# Designing an antibody against ClpS

The starting design is an antibody Fv that sits on a largely helical, acidic patch of the Clp protease adaptor ClpS from Bacteroidales. All structures and outcomes here are computed, and none has been checked by experiment.

Target sequence: MSNHYFDKPDKGSNLEEKKEKTHSLILYNDDHNEYDFVIECLIDICNHAKCQAEQCTLIAHHNGKCDVKKGDLKTLDEMRNDLIIKGLNAEIVNNN

Starting design: VH: QVQLQESGPGLVAPSQSLSITCTVSGFSLSRSTVNWVRQPPGKGLEWLGMIWGLGKTAYNSALKSRLSISKDNSKSQVFLKMNSLHTDDTARYYCARSKFMAIGYWGQGTTVTVSS VL: DIVLTQSPASLSASVGETVTITCRASGNIGIELAWYQQKQGKSPQLLVYYAIYLADGVPSRFSGSGSGTQYSLKINSLQPDDFGSYYCQHYWSTPYTFGGGTKLEIK

Predicted structure:
Amino acid sequence: MSNHYFDKPDKGSNLEEKKEKTHSLILYNDDHNEYDFVIECLIDICNHAKCQAEQCTLIAHHNGKCDVKKGDLKTLDEMRNDLIIKGLNAEIVNNN
Amino acid sequence: QVQLQESGPGLVAPSQSLSITCTVSGFSLSRSTVNWVRQPPGKGLEWLGMIWGLGKTAYNSALKSRLSISKDNSKSQVFLKMNSLHTDDTARYYCARSKFMAIGYWGQGTTVTVSS
Amino acid sequence: DIVLTQSPASLSASVGETVTITCRASGNIGIELAWYQQKQGKSPQLLVYYAIYLADGVPSRFSGSGSGTQYSLKINSLQPDDFGSYYCQHYWSTPYTFGGGTKLEIK
Repeated sequence: MSNHYFDKPDKGSNLEEKKEKTHSLILYNDDHNEYDFVIECLIDICNHAKCQAEQCTLIAHHNGKCDVKKGDLKTLDEMRNDLIIKGLNAEIVNNN
Repeated sequence: QVQLQESGPGLVAPSQSLSITCTVSGFSLSRSTVNWVRQPPGKGLEWLGMIWGLGKTAYNSALKSRLSISKDNSKSQVFLKMNSLHTDDTARYYCARSKFMAIGYWGQGTTVTVSS
Repeated sequence: DIVLTQSPASLSASVGETVTITCRASGNIGIELAWYQQKQGKSPQLLVYYAIYLADGVPSRFSGSGSGTQYSLKINSLQPDDFGSYYCQHYWSTPYTFGGGTKLEIK
């Protein structure tokens, strides 16, 4: 049984959004993909702003992996599959 | 080894269009970003635009109405087209591949002179 | 559009000296700044990316620093091969822009 910290944006009806953020999409570094292409994929598939995608790609490059998106399993599974089609390494983990 | 080589017309008359072809090798255009940069004689560098691996483009805002960047991944070629040339467009034109979002690999450049 | 202002525009220094070139951005560009060296008659070459990281093969006597709107390129123990022009460039948002350049001349 694991505890998780509650990450809360200071906006409206956040309870449904927080419940939907039970999973994380993890991007793993690999030697086969160009740095700029990883950034492009995060922008296009995961709806990152450019600087968010750059930060995540840099973290993955240095630390081996990065949590690139939190959300519900169905939404993240679609993103994971799209990333895999592009040749990237991604997995979904349960935050609970 | 990464290589980029520009091929252009050399001399072009004012009001005409410029077409430059960048032929690349040693990397995949479908997964790499290519920039275009120019340098007028004796002057500094000017970013013209870029094309991402998936094909999205961005342009220098002052030149956007006259510029078009496209590519053919199967031929390993990137194209720069510029319309309505002025003598101020005389420059050395570079194509260059990004690395870590900066411009890491440069072609030799090709000189284009706009003159009557 | 973000304007990058380099200073000085030109600089003369002796072999062995330490020089610093600055780049100031008209708006926040975080760490999205690169430095390039261009020797006479040659294509530019990447020296520094993300403000502080050296490109492959660049000697450790080069260093970049800064964030936000103020950036510096420092060259320790200046060598004859360091003669040329230096440009900063941001890639924070399109359009990307270059600074006006700094010409480094060896005395």

Numbering runs sequentially along each chain. Antibody residues are marked heavy or light, and all others belong to the target.

In CDR-H1, heavy R31 rests against F37 and hydrogen-bonds to N33 and the K86 backbone. In CDR-H2, heavy W52, G53 and L54 gather around target E40. In CDR-H3, heavy R97 pairs with E34, while the backbones of heavy F100 and heavy M101 bond to D36. Light Y50 meets Y35 and E54, and light E32 and light Y91 hold K50.

Each mutant is compared with the parent sequence, meaning the best design so far. Its swaps carry forward only where stated.

## CDR-H3 and its neighbours

Q: With heavy F100V + light Y96V, would the complex be more or less stable?

A: Much less stable, by prediction. Heavy F100 lies against Y35 and H61 in the parent sequence, while light Y96 only grazes K50. The mutant cannot be placed reliably on the target, so contacts cannot explain the loss or assign it to either swap.

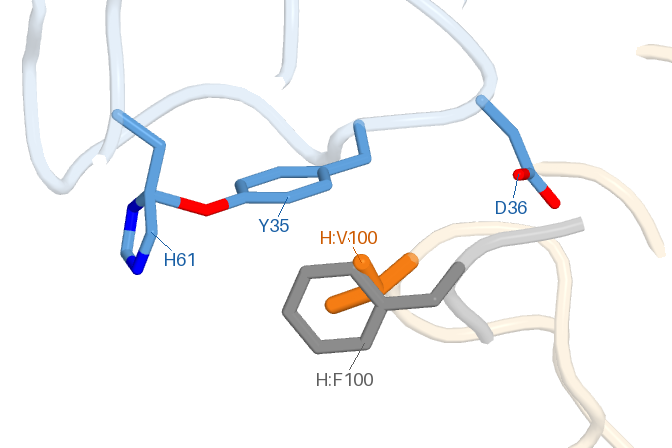
Heavy F100V beside target Y35, D36 and H61, with the old side chain gray, the new one orange and target residues blue. Here and below, any dashes link polar atoms that lie close in one sampled model; the text follows the consensus of the predictions, so the two can differ.

Q: What is the effect of heavy M101A on binding?

A: Unfavourable: predicted binding suffers. Alanine keeps the backbone bond to D36 but cannot match methionine's reach across D36, I39 and E54. Light Y50 also loses its hydrogen bond to E54. New light-chain contacts with L58 and C51 apparently do not replace the long side chain's packing.

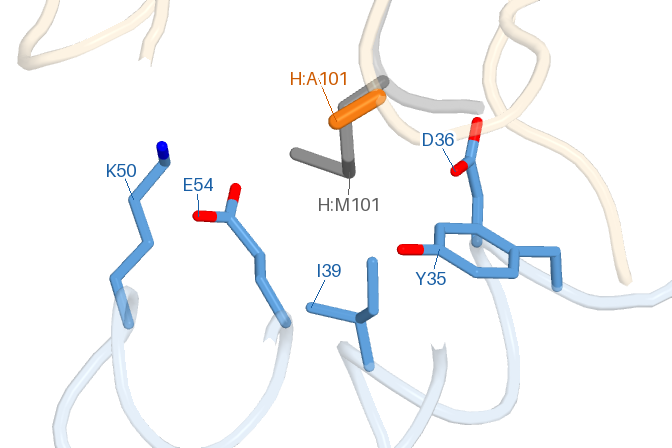
Heavy M101A among target Y35, D36, I39, K50 and E54.

Q: Is binding gained or reduced with heavy W52H + heavy F100Y?

A: Reduced, in the model. The smaller histidine gives up most of tryptophan's contact with E40. Tyrosine keeps Y35 and the D36 backbone bond but leaves H61, and light Y50 loses its hydrogen bond to Y35, though the light chain gains packing elsewhere. Either swap could be responsible.

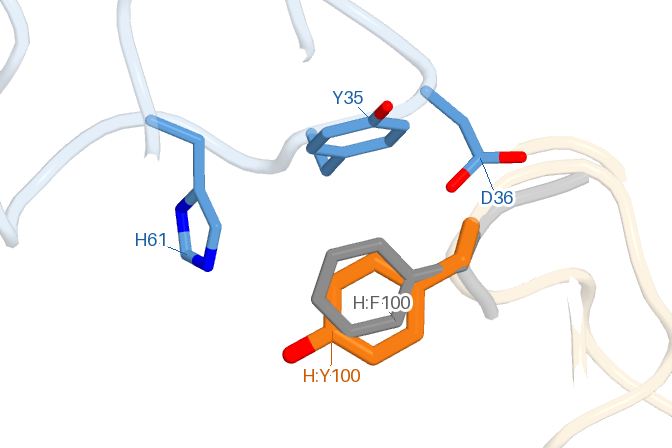
Heavy F100Y with target Y35, D36 and H61.

## CDR-H2 and CDR-H1 along the acidic helix

Q: How does heavy W52H + heavy G55H affect the bound state?

A: The modelled bound state is destabilised. Here heavy H52 still lies against E40, heavy H55 skims it as glycine does, and heavy K56 gains a salt bridge to D44. These contacts do not explain the decline. Both mutants containing heavy W52H fare worse, but neither isolates it.

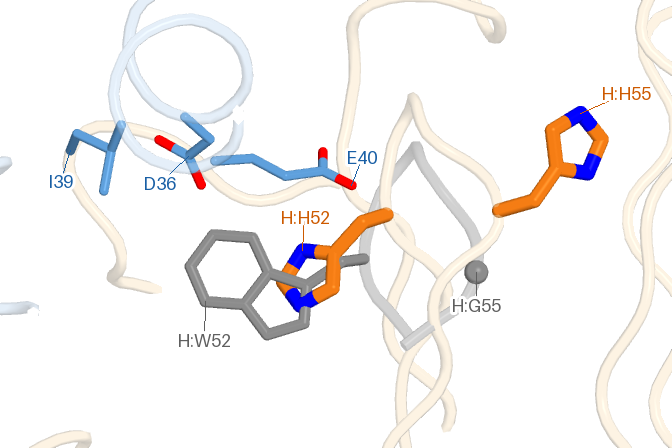
Heavy W52H + heavy G55H near target D36, I39 and E40.

Q: What happens to affinity when heavy T33I is introduced?

A: Predicted affinity rises. Threonine hardly reaches D36, whereas isoleucine settles against it, and heavy W52 gains contact with I43. The larger nonpolar side chain probably fills spare room beside the aspartate that CDR-H3 holds. Heavy T33I joins the parent sequence.

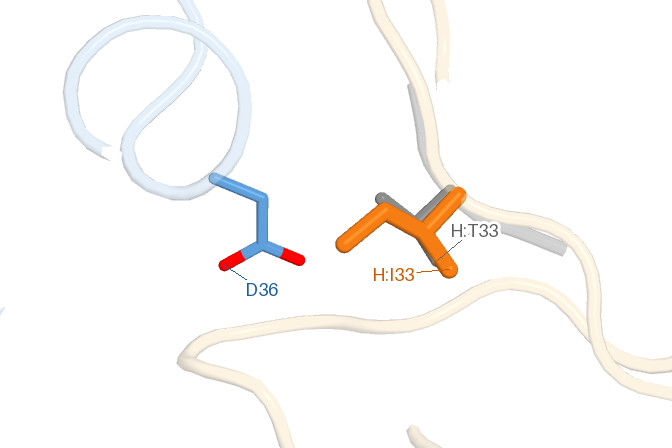
Heavy T33I next to target D36.

## The light-chain loops and the heavy-chain core

Q: Is heavy F100P + light W92Y an upgrade?

A: No, a large predicted downgrade. Proline still touches Y35 but has no backbone NH to donate to D36. Heavy M101 loses its D36 bond too, and the antibody shifts, although heavy I33 gains one. Light position 92 only brushes K50 and C51 with either ring. Chemistry casts suspicion on proline, but this pair cannot settle the matter.

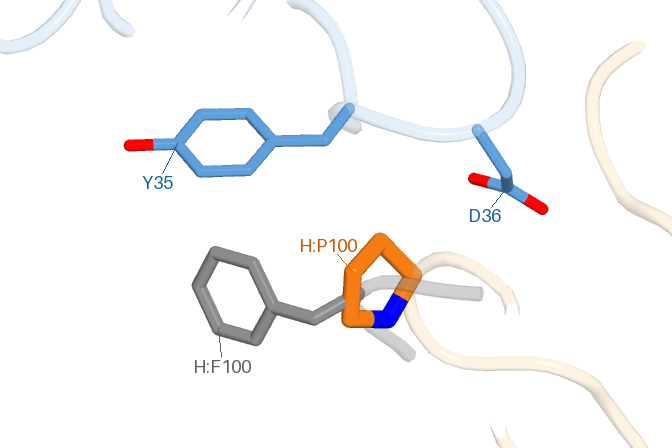
Heavy F100P with target Y35 and D36.

Q: Would light Y53F + light T94D make the complex more or less stable?

A: More stable, as computed. One swap removes a hydroxyl from CDR-L2, and the other adds a negative charge to CDR-L3. Neither position touches the target consistently, before or after, so contacts offer no explanation and neither swap can claim the credit. Both join the parent sequence.

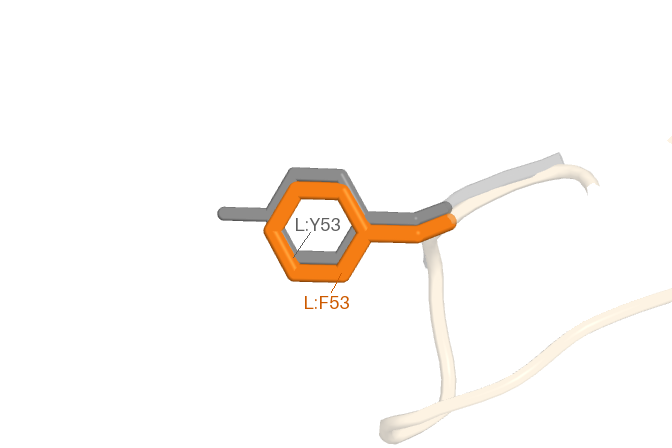
Light Y53F, with no target residue close enough to draw.

Q: How would you characterise the effect of heavy L54M + heavy F100P?

A: Unfavourable: binding is expected to suffer. Methionine keeps leucine's contacts with F37 and E40 and extends to C41 and D44. However, heavy positions 100 and 101 again lose their backbone bonds to D36, which may outweigh the extra packing.

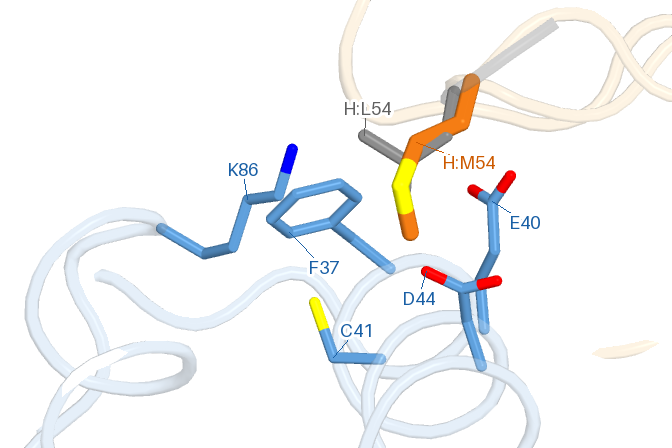
Heavy L54M among target F37, E40, C41, D44 and K86.

Q: Does heavy F100P alone gain or reduce binding?

A: It greatly reduces predicted binding. Proline presses against Y35 and D36, but both CDR-H3 backbone bonds to D36 disappear. D36 instead bonds to the heavy I33 backbone and pairs with heavy R97, apparently a poor exchange. Proline is therefore enough by itself to cause a large loss.

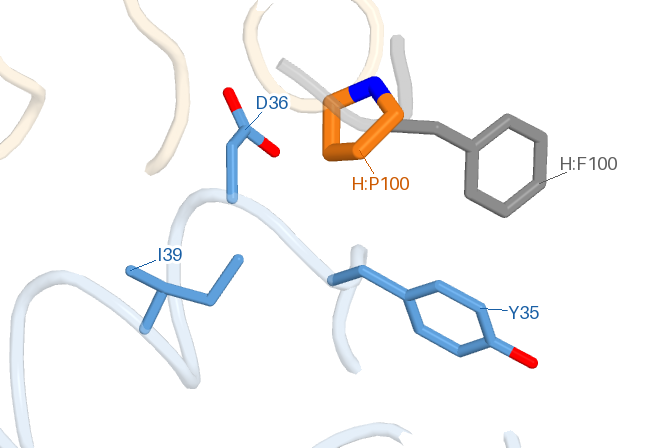
Heavy F100P beside target Y35, D36 and I39.

Q: What is the impact of heavy F100N on the bound state?

A: Its computed stability is essentially unaltered. Asparagine gives up the ring's packing against Y35 yet keeps the backbone bond to D36. Set beside proline, which does the reverse, this suggests that the backbone matters more here than the aromatic ring.

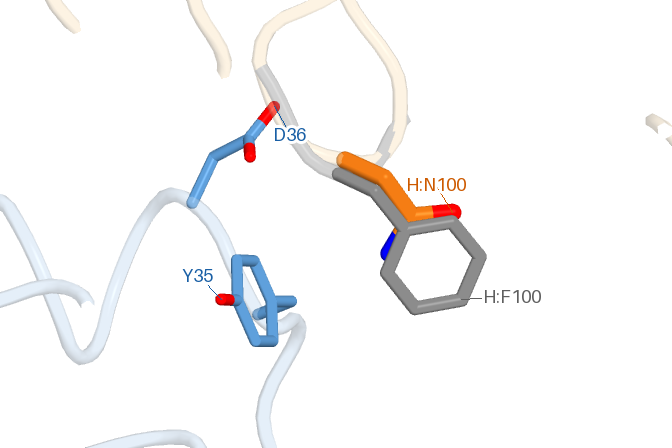
Heavy F100N with target Y35 and D36.

## Around target F37 and K50

Q: What happens to affinity with heavy L54Y?

A: Modelled affinity falls. Tyrosine retains leucine's contacts, reaches D44 and K86, and hydrogen-bonds to K86. Across the interface, light Y50 trades packing against Y35 for L58. The contacts give no clear cause, though a bulky, rigid ring may fit this site awkwardly.

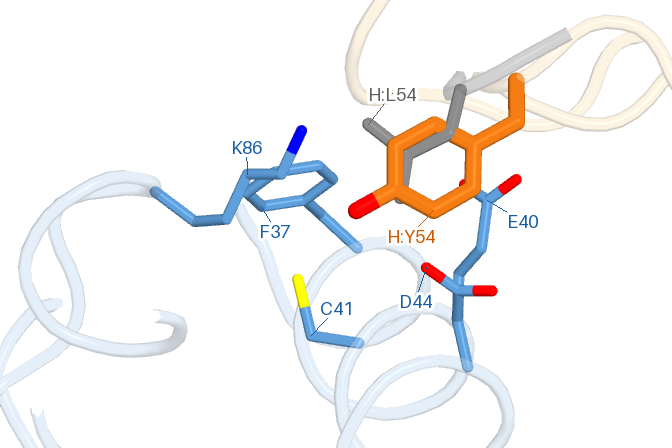
Heavy L54Y among target F37, E40, C41, D44 and K86.

Q: Is light W92Y an upgrade?

A: No, more of a sidegrade in the prediction. Tryptophan leans on C51 in the current parent sequence, while tyrosine merely grazes K50, and light Y50 picks up L58. The C51 contact appears dispensable.

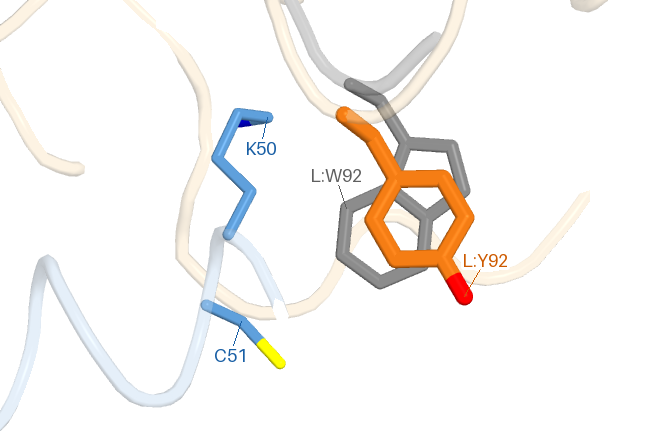
Light W92Y near target K50 and C51.

Q: Is the complex more or less stable with heavy F100Q + light Y91P?

A: Far less stable, the model predicts. Glutamine preserves the Y35 packing and the D36 backbone bond. Proline loses the backbone bond that light Y91 makes to K50, although light W92 now rests against that lysine. A disturbed CDR-L3 is a plausible cause, but neither swap is tested alone.

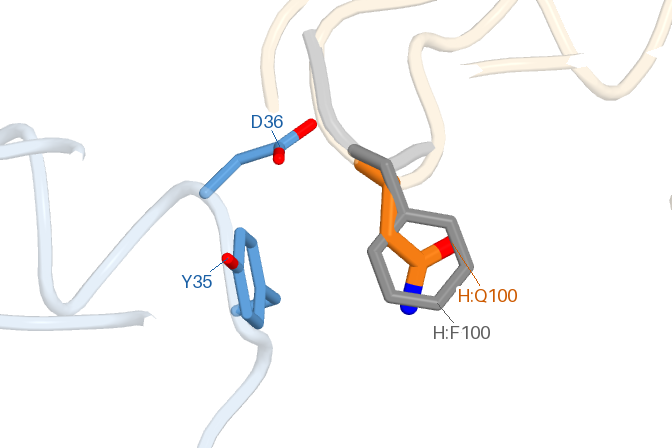
Heavy F100Q beside target Y35 and D36.

Q: What effect does heavy L54S have on binding?

A: Neutral: predicted binding is about the same. Serine sheds leucine's packing against F37 and E40 but keeps the backbone bond to E40 and adds another hydrogen bond to it. Heavy K56 forms salt bridges with E40 and D44, while the light chain loses some contact with Y35, E54 and C51. The polar gains may balance these losses.

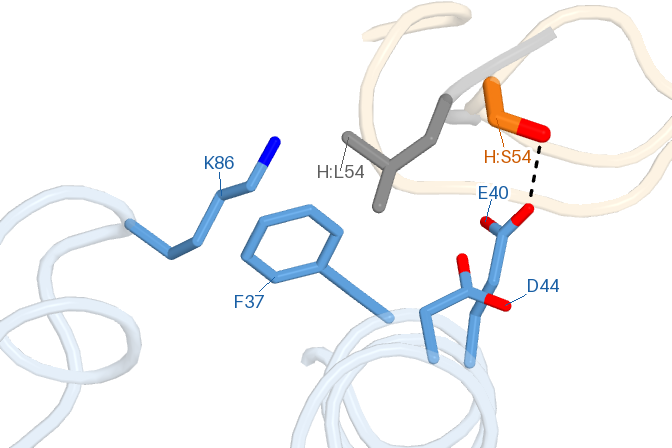
Heavy L54S with target F37, E40, D44 and K86.

Q: Is binding gained or reduced with heavy R31G?

A: Reduced, by prediction. Arginine lies along F37 and bonds to N33 and the K86 backbone, whereas glycine only skims E34 and F37. This site probably benefits from a long side chain tipped with hydrogen-bond donors.

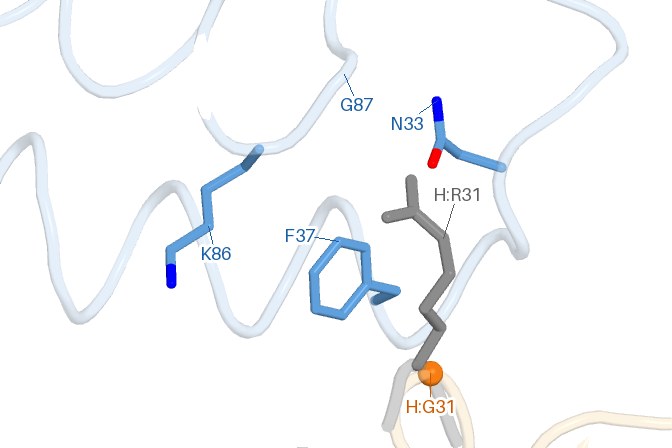
Heavy R31G near target N33, F37, K86 and G87.

Q: How does the bound state respond to heavy L54M + light W92Y?

A: Its modelled stability holds about steady. Methionine adds C41 and K86 to leucine's contacts, while tyrosine gives up C51. Since light W92Y is neutral alone, methionine's wider reach seems to add little.

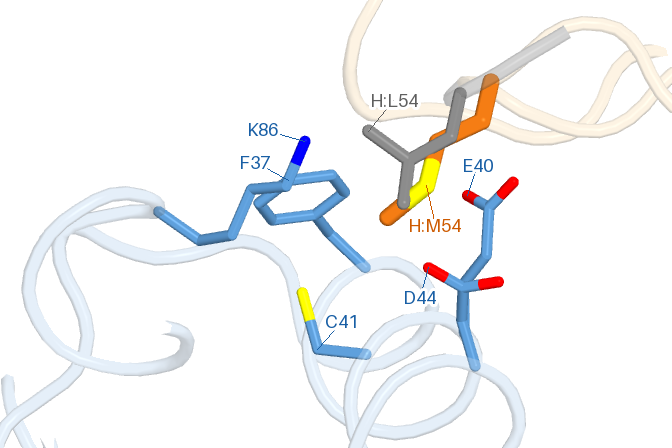
Heavy L54M beside target F37, E40, C41, D44 and K86.

## The whole interface

The best design carries heavy T33I + light Y53F + light T94D. Its interface is modelled with confidence, and it is predicted to bind far better than the starting design.

Final design: VH: QVQLQESGPGLVAPSQSLSITCTVSGFSLSRSIVNWVRQPPGKGLEWLGMIWGLGKTAYNSALKSRLSISKDNSKSQVFLKMNSLHTDDTARYYCARSKFMAIGYWGQGTTVTVSS VL: DIVLTQSPASLSASVGETVTITCRASGNIGIELAWYQQKQGKSPQLLVYYAIFLADGVPSRFSGSGSGTQYSLKINSLQPDDFGSYYCQHYWSDPYTFGGGTKLEIK

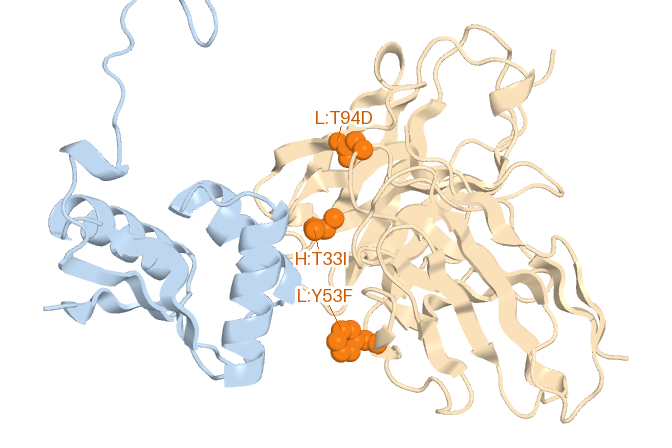
The final complex, with the target pale blue, the antibody pale orange and side chains that differ from the start as orange spheres.

The predictions favour a binder that surrounds target D36, with backbone donors at heavy positions 100 and 101 and isoleucine packing from heavy position 33. They prefer long side chains at two sites: methionine at heavy 101, reaching I39 and E54, and arginine at heavy 31, spanning N33, F37 and K86. Light F53 and light D94 are favoured as a pair. Keeping heavy W52 against E40 and light Y91 at K50 looks prudent, though that evidence comes only from paired swaps.

There is more latitude elsewhere: heavy 100 accepts phenylalanine or asparagine, heavy 54 leucine, serine or apparently methionine, and light 92 tryptophan or tyrosine. The predictions argue against proline at heavy 100, tyrosine at heavy 54, and cutting back the side chains at heavy 31 or heavy 101.